Scientist: The target is an acyltransferase from Verrucomicrobiota, possibly just one domain of it: MSNVKADRHVKGDWWPHPIPPNVKFGEGFYCESAQIFRHLRSTKRRAVVIGDHVSCYAGCSFSVGENGQCTIGDFTLLNGALIMAEDKIDGRR

The starting binder is an antibody Fv, numbered sequentially along each chain rather than by an antibody scheme: VH: EVQLQQSGAELVRPGALVKLSCKASGFSITTYFIHWVKQRPEQGLELIGWILAAKNKTIYDPKFQDKASITADTSSNTAYLQLSSLTSEDTAVYYCAREYQDVFDYWGQGTTLTVSS VL: DIKMTQSPSSMSASLGESVTITCKASRDIDGELSWYQQKPWKSPKTLIYYRHNLEDGVPSRFSGSGSGQDYSLTISSLESDDTATYYCLQNYDELNTFGSGTKLELK

Folding the sequences together gives this model.
């Protein structure tokens, strides 16, 4: 039940930018707004790797530095979370 | 409607330089990775590298590091592959491909490069 | 750099048979593997992504499986249209790596 459109914009999102191409997400990804990636500075091909059935609400923020990476495990709900990485981070459920 | 249209076949001499193009339509090259792939006659596929145009970032396979240069022009929505110091080993078909979520979902038609003395 | 060892390099099979192609990664790639089909003089076409998900329009007689370092593509009920070369591609690393390919011919 992903609400990410083919052009990588979130359905119904007020934020005018798409989810960055270096954010990978699994089946059933729900994203309230792509603005949660506004501080994603990483140039890694897999800067944020999101598992299956993850929900990210608009109160979250991913602040990932130029060489940073972040992994979010399956069946995770993020609400109001601030995720910061200057280097690789492995997130859990 | 998504298309990657590549430039036409090239016949060049050894030691020369060539620039191949890959024009995208139906999407912006700033929202996807563009990969370049080499295929020598009767051989397999080899990844040359990729570009993330939105961040002006490129990555190369080490064996192409001194051979290839990948660039993009966002105003023309076109990616480029430049190959230098050409030898017979560079004779191949070159593809560009769009990556969506780790899937190469659209490919250009390929450009045949022949390096002949 | 992740190496992909694909086997066999070529095979022949009869219409209606089932064949399996394997890829072994030099390290655990956590299911980040896709399969491509290339017919002569054509661009490659995606068959399977994330080890077992069929791309739209791909017949269900194609299936993928595996985990860790070991992955396979199975083609059941072979049809003449399946004559092609098949490639795996790892997507785990910063630089993707193709397997060497498997040429499938029908007798």
């Amino acid at each position: 039940m992903s609400n990410v459109k083919a052009d990588r914009h979130v359905k119904g999102d007020w934020w005018p930018h798409p989810i960055p191409p270096n954010v990978k997400f699994g089946e059933g990804f729900y994203c309230e707004s792509a603005q949660i990636f506004r501080h994603l500075r990483s140039t890694k091909r897999r800067a944020v790797v999101i598992g299956d059935h993850v929900s990210c609400y608009a109160g979250c923020s991913f602040s990932v530095g130029e060489n940073g990476q972040c992994t979010i495990g399956d069946f995770t709900l993020l609400n109001g979370a601030l995720i910061m990485a200057e280097d690789k981070i492995d997130g859990r459920r | 409607e998504v298309q990657l249209q590549q430039s036409g076949a090239e016949l060049v001499r050894p030691g020369a330089l060539v620039k191949l193009s890959c024009k995208a339509s139906g999407f912006s090259i700033t929202t996807y990775f563009i990969h370049w792939v080499k295929q020598r006659p009767e051989q397999g596929l080899e990844l040359i590298g990729w570009i993330l145009a939105a961040k002006n970032k490129t990555i190369y396979d080490p064996k192409f590091q001194d051979k290839a240069s990948i660039t993009a022009d966002t105003s023309s929505n076109t990616a480029y592959l430049q190959l230098s110091s050409l030898t017979s080993e560079d004779t191949a078909v070159y593809y560009c491909a769009r990556e969506y979520q780790d899937v190469f979902d659209y490919w250009g038609q390929g450009t045949t490069l022949t390096v002949s003395s | 750099d992740i190496k992909m060892t694909q086997s066999p390099s070529s095979m022949s099979a009869s219409l209606g048979e089932s064949v399996t192609i394997t890829c072994k990664a030099s390290r655990d790639i956590d299911g980040e593997l896709s399969w491509y089909q290339q017919k002569p003089w054509k661009s490659p076409k995606t068959l399977i992504y994330y080890r077992h998900n069929l791309e739209d329009g791909v017949p269900s007689r194609f299936s993928g499986s595996g985990s860790g370092q070991d992955y396979s593509l199975t083609i059941s009920s072979l049809e003449s249209d399946d004559t092609a070369t098949y490639y795996c591609l790892q997507n785990y690393d910063e630089l993707n790596t193709f397997g060497s390919g498997t040429k499938l011919e029908l007798k």

What does the site look like?

Colleague: It is mostly loops, rich in lysine and arginine. On the target it covers K5 to R8, P18, P21, N22, L40 to R46 and R93, plus a strand from V23 to F25. All the structures and binding changes here are computational predictions, not observations.

Scientist: What happens with light-chain Y92T and D93M together, in CDR-L3?

Colleague: Computed binding stays about level, so we keep the starting sequence. Tyrosine and threonine at 92 both just graze target R45 and R46. Position 93 hydrogen-bonds to R45 through its backbone, which methionine does as well as aspartate. Nearby, heavy-chain E99 gains packing against R45, while light-chain E32 loses its packing against R46.

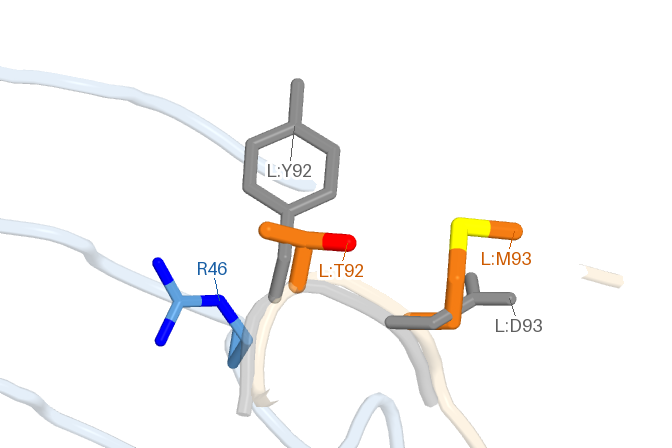
Light-chain Y92T and D93M near target R46, with old side chains in gray, new ones in orange and the target in blue. Only one of the repeated predictions is pictured each time, with dashes for its possible hydrogen bonds; the text counts only contacts that most of the models share.

Scientist: And light-chain Y92L on its own?

Colleague: That gives a predicted gain, and the variant becomes the parent sequence. Leucine is smaller than tyrosine and has no hydroxyl, but it makes the same glancing contact with target R45 and R46. The contacts don't explain the improvement.

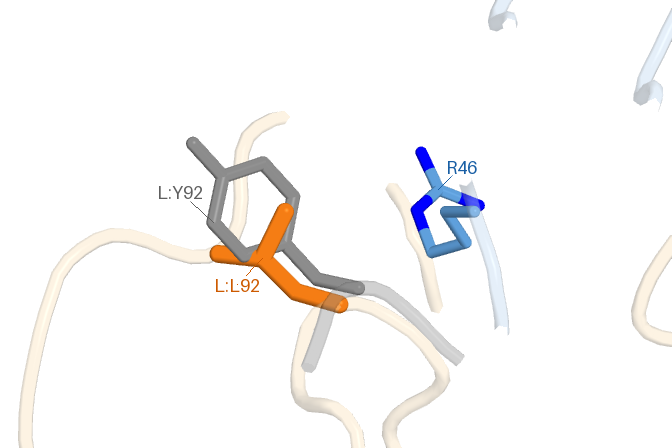
Light-chain Y92L beside target R46.

Scientist: How about heavy-chain F33T, in CDR-H1, with light-chain E94W, in CDR-L3?

Colleague: The result is a large predicted loss, and the variant is dropped. In the parent sequence, F33 lies against target P21, N22 and R45, while E94 rests against K44 and R45 and hydrogen-bonds with R45. The variant has no reliable modelled pose, so its new contacts are unknown. Losing an aromatic surface could hurt, as could putting a bulky neutral ring where an acid meets basic residues, but we can't separate the two.

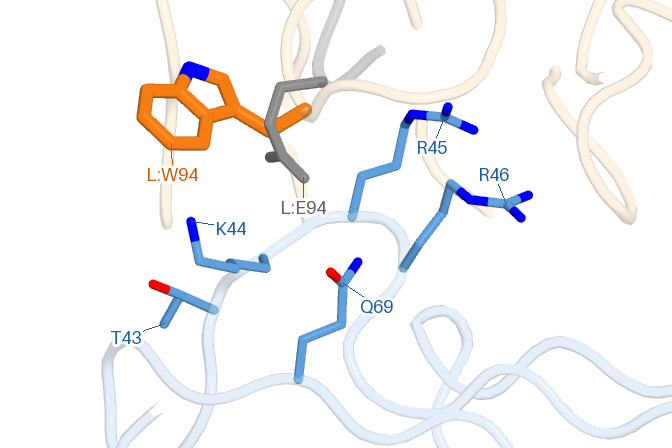
Light-chain E94W with target T43, K44, R45, R46 and Q69.

Scientist: What about heavy-chain K57H, in CDR-H2, with light-chain N91G, in CDR-L3?

Colleague: Computed binding goes up, and both swaps enter the parent sequence. Histidine sits against target T43 as lysine does, and glycine retains the backbone hydrogen bond to R45. Heavy-chain D102 now packs against R46 and light-chain N96 hydrogen-bonds to R45, although light-chain E94 gives up the bond from its own backbone to R45. Glycine may let its neighbors settle around the arginines, and histidine probably brings less positive charge to a basic surface. Neither can take the credit alone.

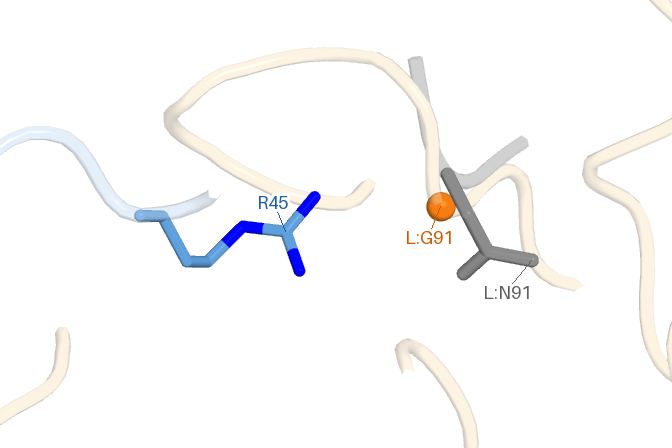
Light-chain N91G next to target R45.

Scientist: What does heavy-chain D102S do, in CDR-H3?

Colleague: It is computed to be unfavorable, so aspartate stays. D102 forms salt bridges with target K24, R45 and R46 and also packs against K24 and R46. Serine, short and uncharged, hardly reaches them. The likely cost is leaving that cluster of positive charges without one of its acidic partners.

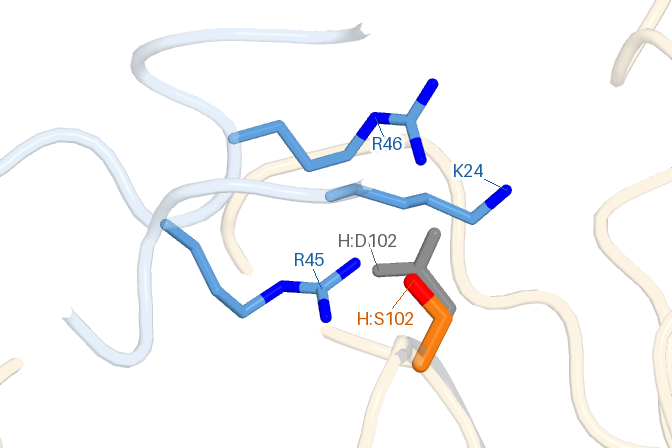
Heavy-chain D102S among target K24, R45 and R46.

Scientist: And heavy-chain E99N, in the same loop?

Colleague: Computed binding goes down, and the swap is set aside. Glutamate makes salt bridges with target K24 and R45 and lies along R45, whereas the shorter, neutral asparagine only brushes R45. Light-chain N96 also loses its bond to R45. Light-chain E32 picks up a salt bridge to K24 and light-chain E94 regains its backbone bond to R45, but these apparently don't make up for the missing acid.

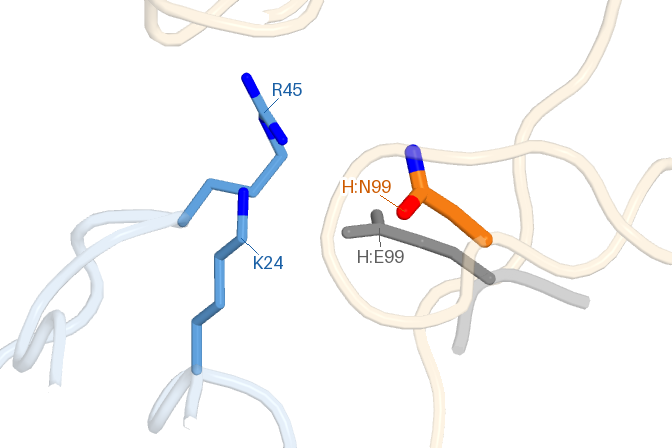
Heavy-chain E99N facing target K24 and R45.

Scientist: Suppose we combine heavy-chain Y32F, in CDR-H1, with heavy-chain D102E?

Colleague: There is no real predicted change, and the parent sequence stands. Phenylalanine still rests against target R8, but with no hydroxyl it can't hydrogen-bond to the backbone of A6. Glutamate keeps the salt bridges to K24 and R46, while losing the one to R45 and the packing against R46. Set beside the serine result, this suggests that charge matters more than exact length at 102, though paired swaps could offset each other.

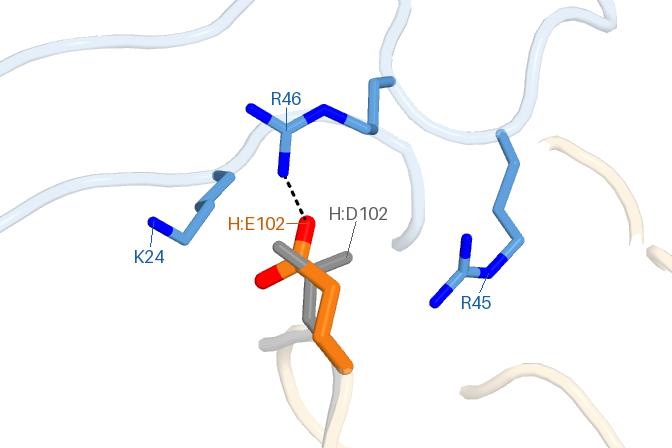
Heavy-chain D102E with target K24, R45 and R46.

Scientist: How do light-chain G91W and E94Y fare together?

Colleague: Computed binding drops sharply, and neither is kept. Tryptophan preserves the backbone bond to target R45 and adds packing against it. Tyrosine, however, makes only marginal contact with R45, without glutamate's packing against K44 and R45 or its bond to the R45 backbone. Heavy-chain D102 stops packing against K24 and R46, and light-chain E32 against R46. The rings may crowd the arginines away from their partners, and an acid is gone too, so the blame can't be assigned to one swap.

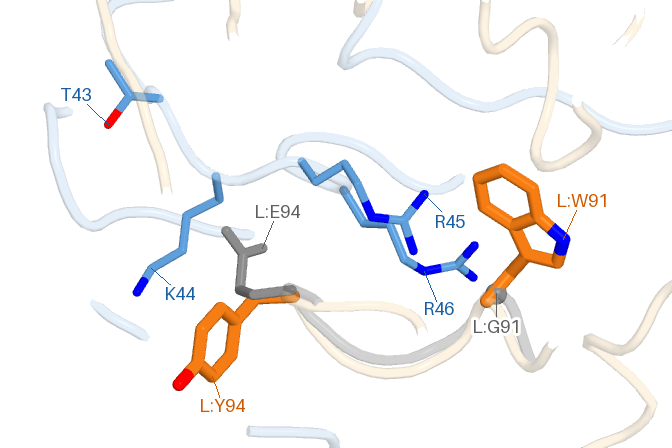
Light-chain G91W and E94Y around target T43, K44, R45 and R46.

Scientist: What about light-chain G91D?

Colleague: It brings a predicted loss, so glycine remains. The backbone hydrogen bond at 91 moves from target R45 to R46, and the aspartate forms no salt bridge. Heavy-chain E99 loses its packing against R45, and heavy-chain D102 against R46. I infer that there is little room for a side chain here, even one whose charge complements the target.

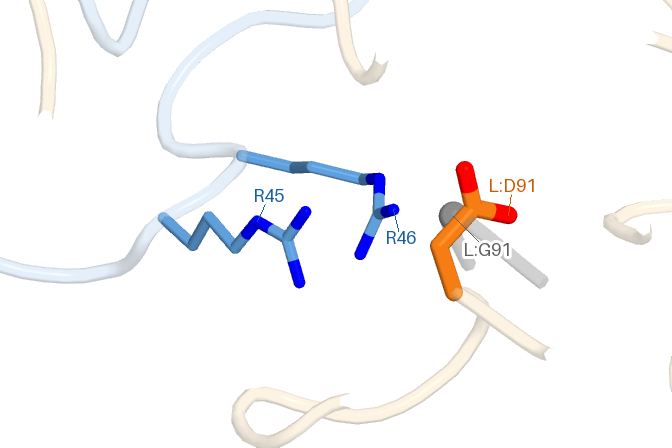
Light-chain G91D near target R45 and R46.

Scientist: And heavy-chain K55R, in CDR-H2?

Colleague: That is computed to be roughly neutral, and lysine stays. Both side chains lie against target R41 and T43. Lysine hydrogen-bonds to the backbone of L40, and arginine to that of R41. Either long hydrogen-bond donor seems able to find a partner along this loop.

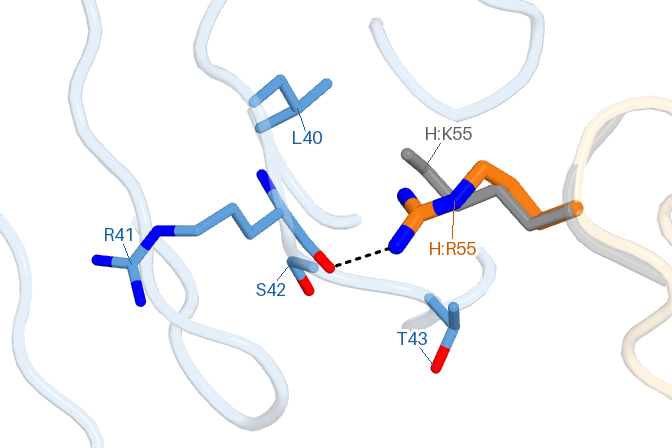
Heavy-chain K55R alongside target L40, R41, S42 and T43.

Scientist: What comes of heavy-chain D102N?

Colleague: Computed binding falls, so the parent sequence is unchanged. Asparagine still packs against target K24 and can hydrogen-bond to R45, but the salt bridges to K24, R45 and R46 are gone. Because it has nearly the shape of aspartate, this points to the negative charge as what the position contributes.

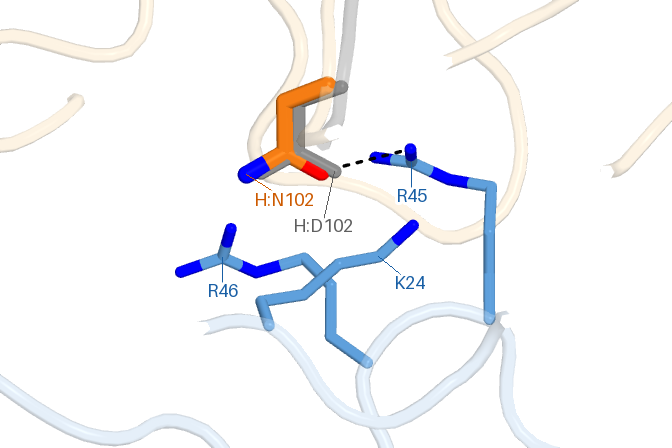
Heavy-chain D102N amid target K24, R45 and R46.

Scientist: How about light-chain N96S, in CDR-L3?

Colleague: Predicted binding is essentially the same, and we stay with asparagine. Serine takes over the hydrogen bond to target R45. That arginine loses its packing with heavy-chain E99, its salt bridge with heavy-chain D102 and its bond to the light-chain G91 backbone. The contacts don't show why those losses cost so little, but either small polar residue appears to serve at 96.

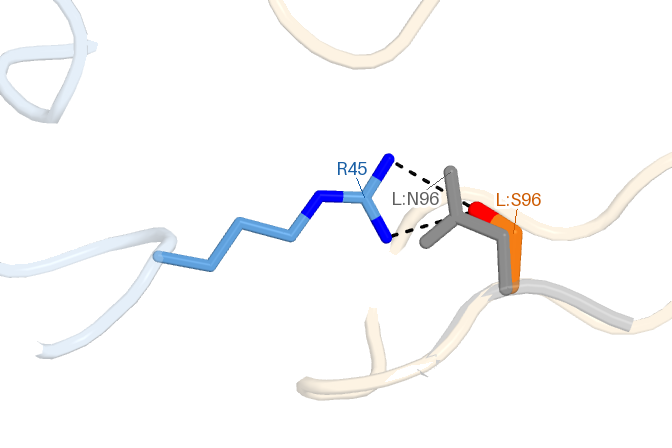
Light-chain N96S beside target R45.

Scientist: What does heavy-chain T31D do, in CDR-H1?

Colleague: The swap is computed to be favorable and joins the parent sequence. Threonine packs against target R8 and P18, but aspartate only against P18, and heavy-chain Y32 loses its bond to the A6 backbone. So direct contacts don't account for it. Longer-range attraction between the new acid and this basic surface is plausible, although no salt bridge appears at 31.

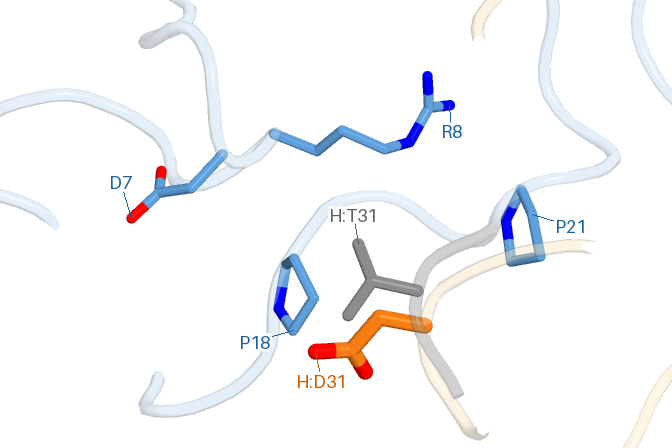
Heavy-chain T31D with target D7, R8, P18 and P21.

Scientist: With that in place, what about heavy-chain D102S?

Colleague: It is a predicted loss in this background too, and aspartate is retained. This time serine hydrogen-bonds to target R46, but that seems a poor substitute for salt bridges with K24, R45 and R46. The added acid at heavy-chain 31 doesn't make this one dispensable, which suggests that where the charge sits matters.

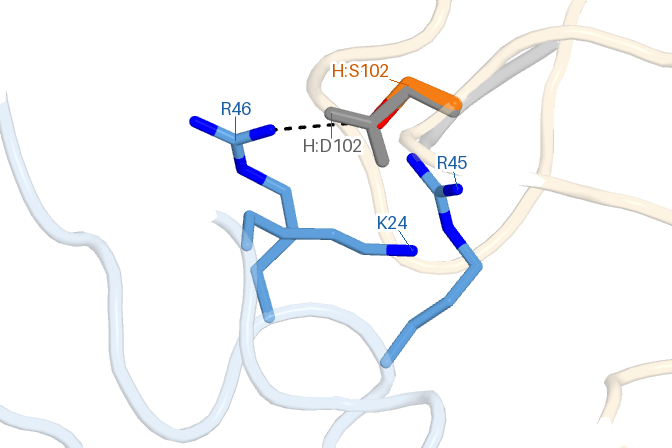
Heavy-chain D102S facing target K24, R45 and R46.

Scientist: And heavy-chain Q101W, in CDR-H3?

Colleague: Computed binding goes down steeply, so glutamine stays. Its amide hydrogen-bonds to target R8 and to the backbone of F25 in the strand, while the side chain packs against F25. Tryptophan packs against K24 and F25 but makes neither bond. Heavy-chain Y100 gains a bond to the A6 backbone, evidently without compensating. The position seems to need well-placed polar groups more than added hydrophobic surface.

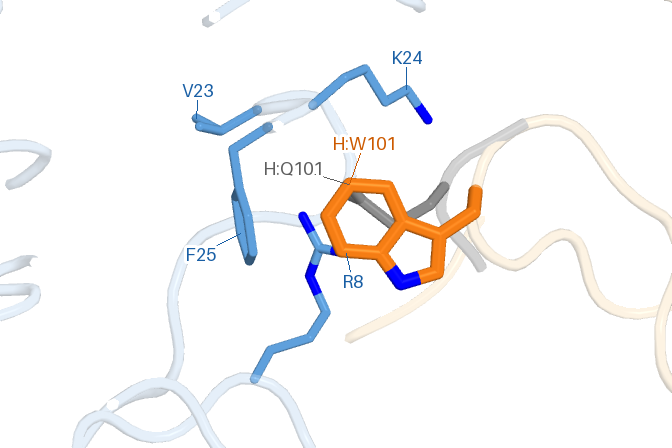
Heavy-chain Q101W with target R8, V23, K24 and F25.

Scientist: What happens with light-chain L92I?

Colleague: Computed binding hardly moves, and leucine is kept. In the current parent sequence, leucine rests against target R93. Isoleucine gives that up, and its backbone hydrogen-bonds to R46 instead. The trade looks about even, so either branched aliphatic side chain seems acceptable.

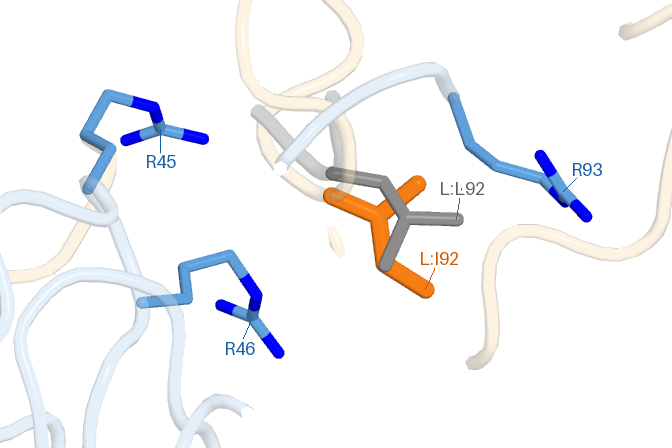
Light-chain L92I near target R45, R46 and R93.

Scientist: And heavy-chain Y32F by itself?

Colleague: It yields no clear predicted gain or loss, so tyrosine stays. Tyrosine packs against target R8, and phenylalanine against both D7 and R8. The hydroxyl has no bond to A6 in this parent sequence, so removing it presumably sacrifices little.

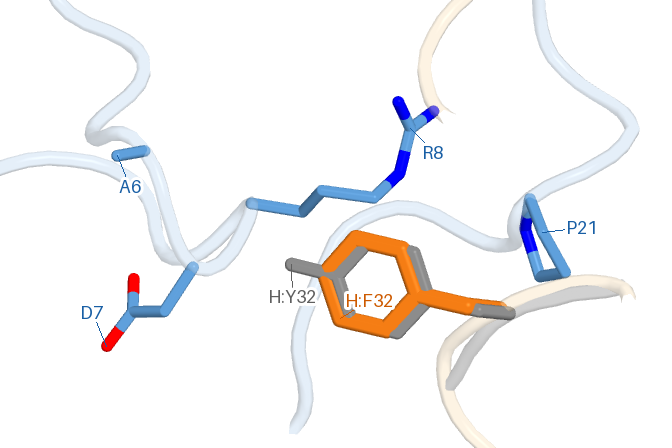
Heavy-chain Y32F with target A6, D7, R8 and P21.

Scientist: Which design comes out best overall?

Colleague: The one carrying heavy-chain T31D and K57H with light-chain N91G and Y92L. It shows a large predicted gain over the start, and its interface is modelled with confidence: VH: EVQLQQSGAELVRPGALVKLSCKASGFSITDYFIHWVKQRPEQGLELIGWILAAKNHTIYDPKFQDKASITADTSSNTAYLQLSSLTSEDTAVYYCAREYQDVFDYWGQGTTLTVSS VL: DIKMTQSPSSMSASLGESVTITCKASRDIDGELSWYQQKPWKSPKTLIYYRHNLEDGVPSRFSGSGSGQDYSLTISSLESDDTATYYCLQGLDELNTFGSGTKLELK

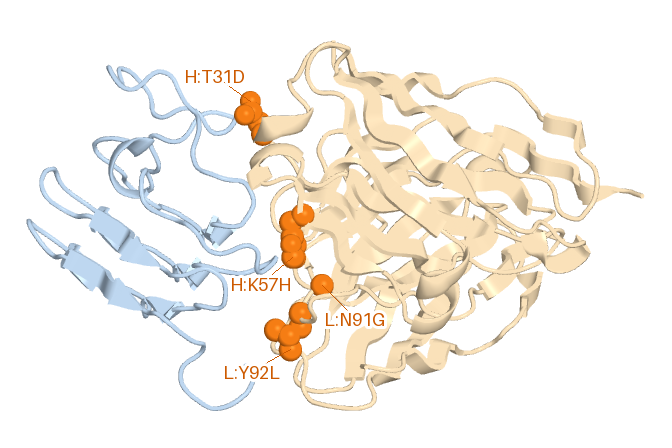
The whole final complex, with the target in pale blue, the binder in pale orange and side chains that differ from the start as orange spheres.

Scientist: So what does this target want from a binder?

Colleague: The predictions favor acids placed against target K24, R45 and R46. That means glutamate at heavy-chain 99 and aspartate, or perhaps glutamate, at heavy-chain 102, with light-chain E32 also pairing with R46. They favor glutamine at heavy-chain 101, bridging target R8 and the F25 backbone, and aspartate at heavy-chain 31.

In the light chain, they favor glycine at 91, leucine or isoleucine at 92, and a small polar residue at 96. Heavy-chain 32 accepts tyrosine or phenylalanine, and heavy-chain 55 lysine or arginine. Heavy-chain F33 and light-chain E94, which both lie against target R45, are worth keeping, as is heavy-chain H57, though the evidence for each comes only from paired swaps.

The predictions argue against neutralizing heavy-chain 99 or 102, putting tryptophan at heavy-chain 101, and crowding the target's arginines with large rings in CDR-L3. They also discourage an acid at light-chain 91, so negative charge seems to help only where it fits.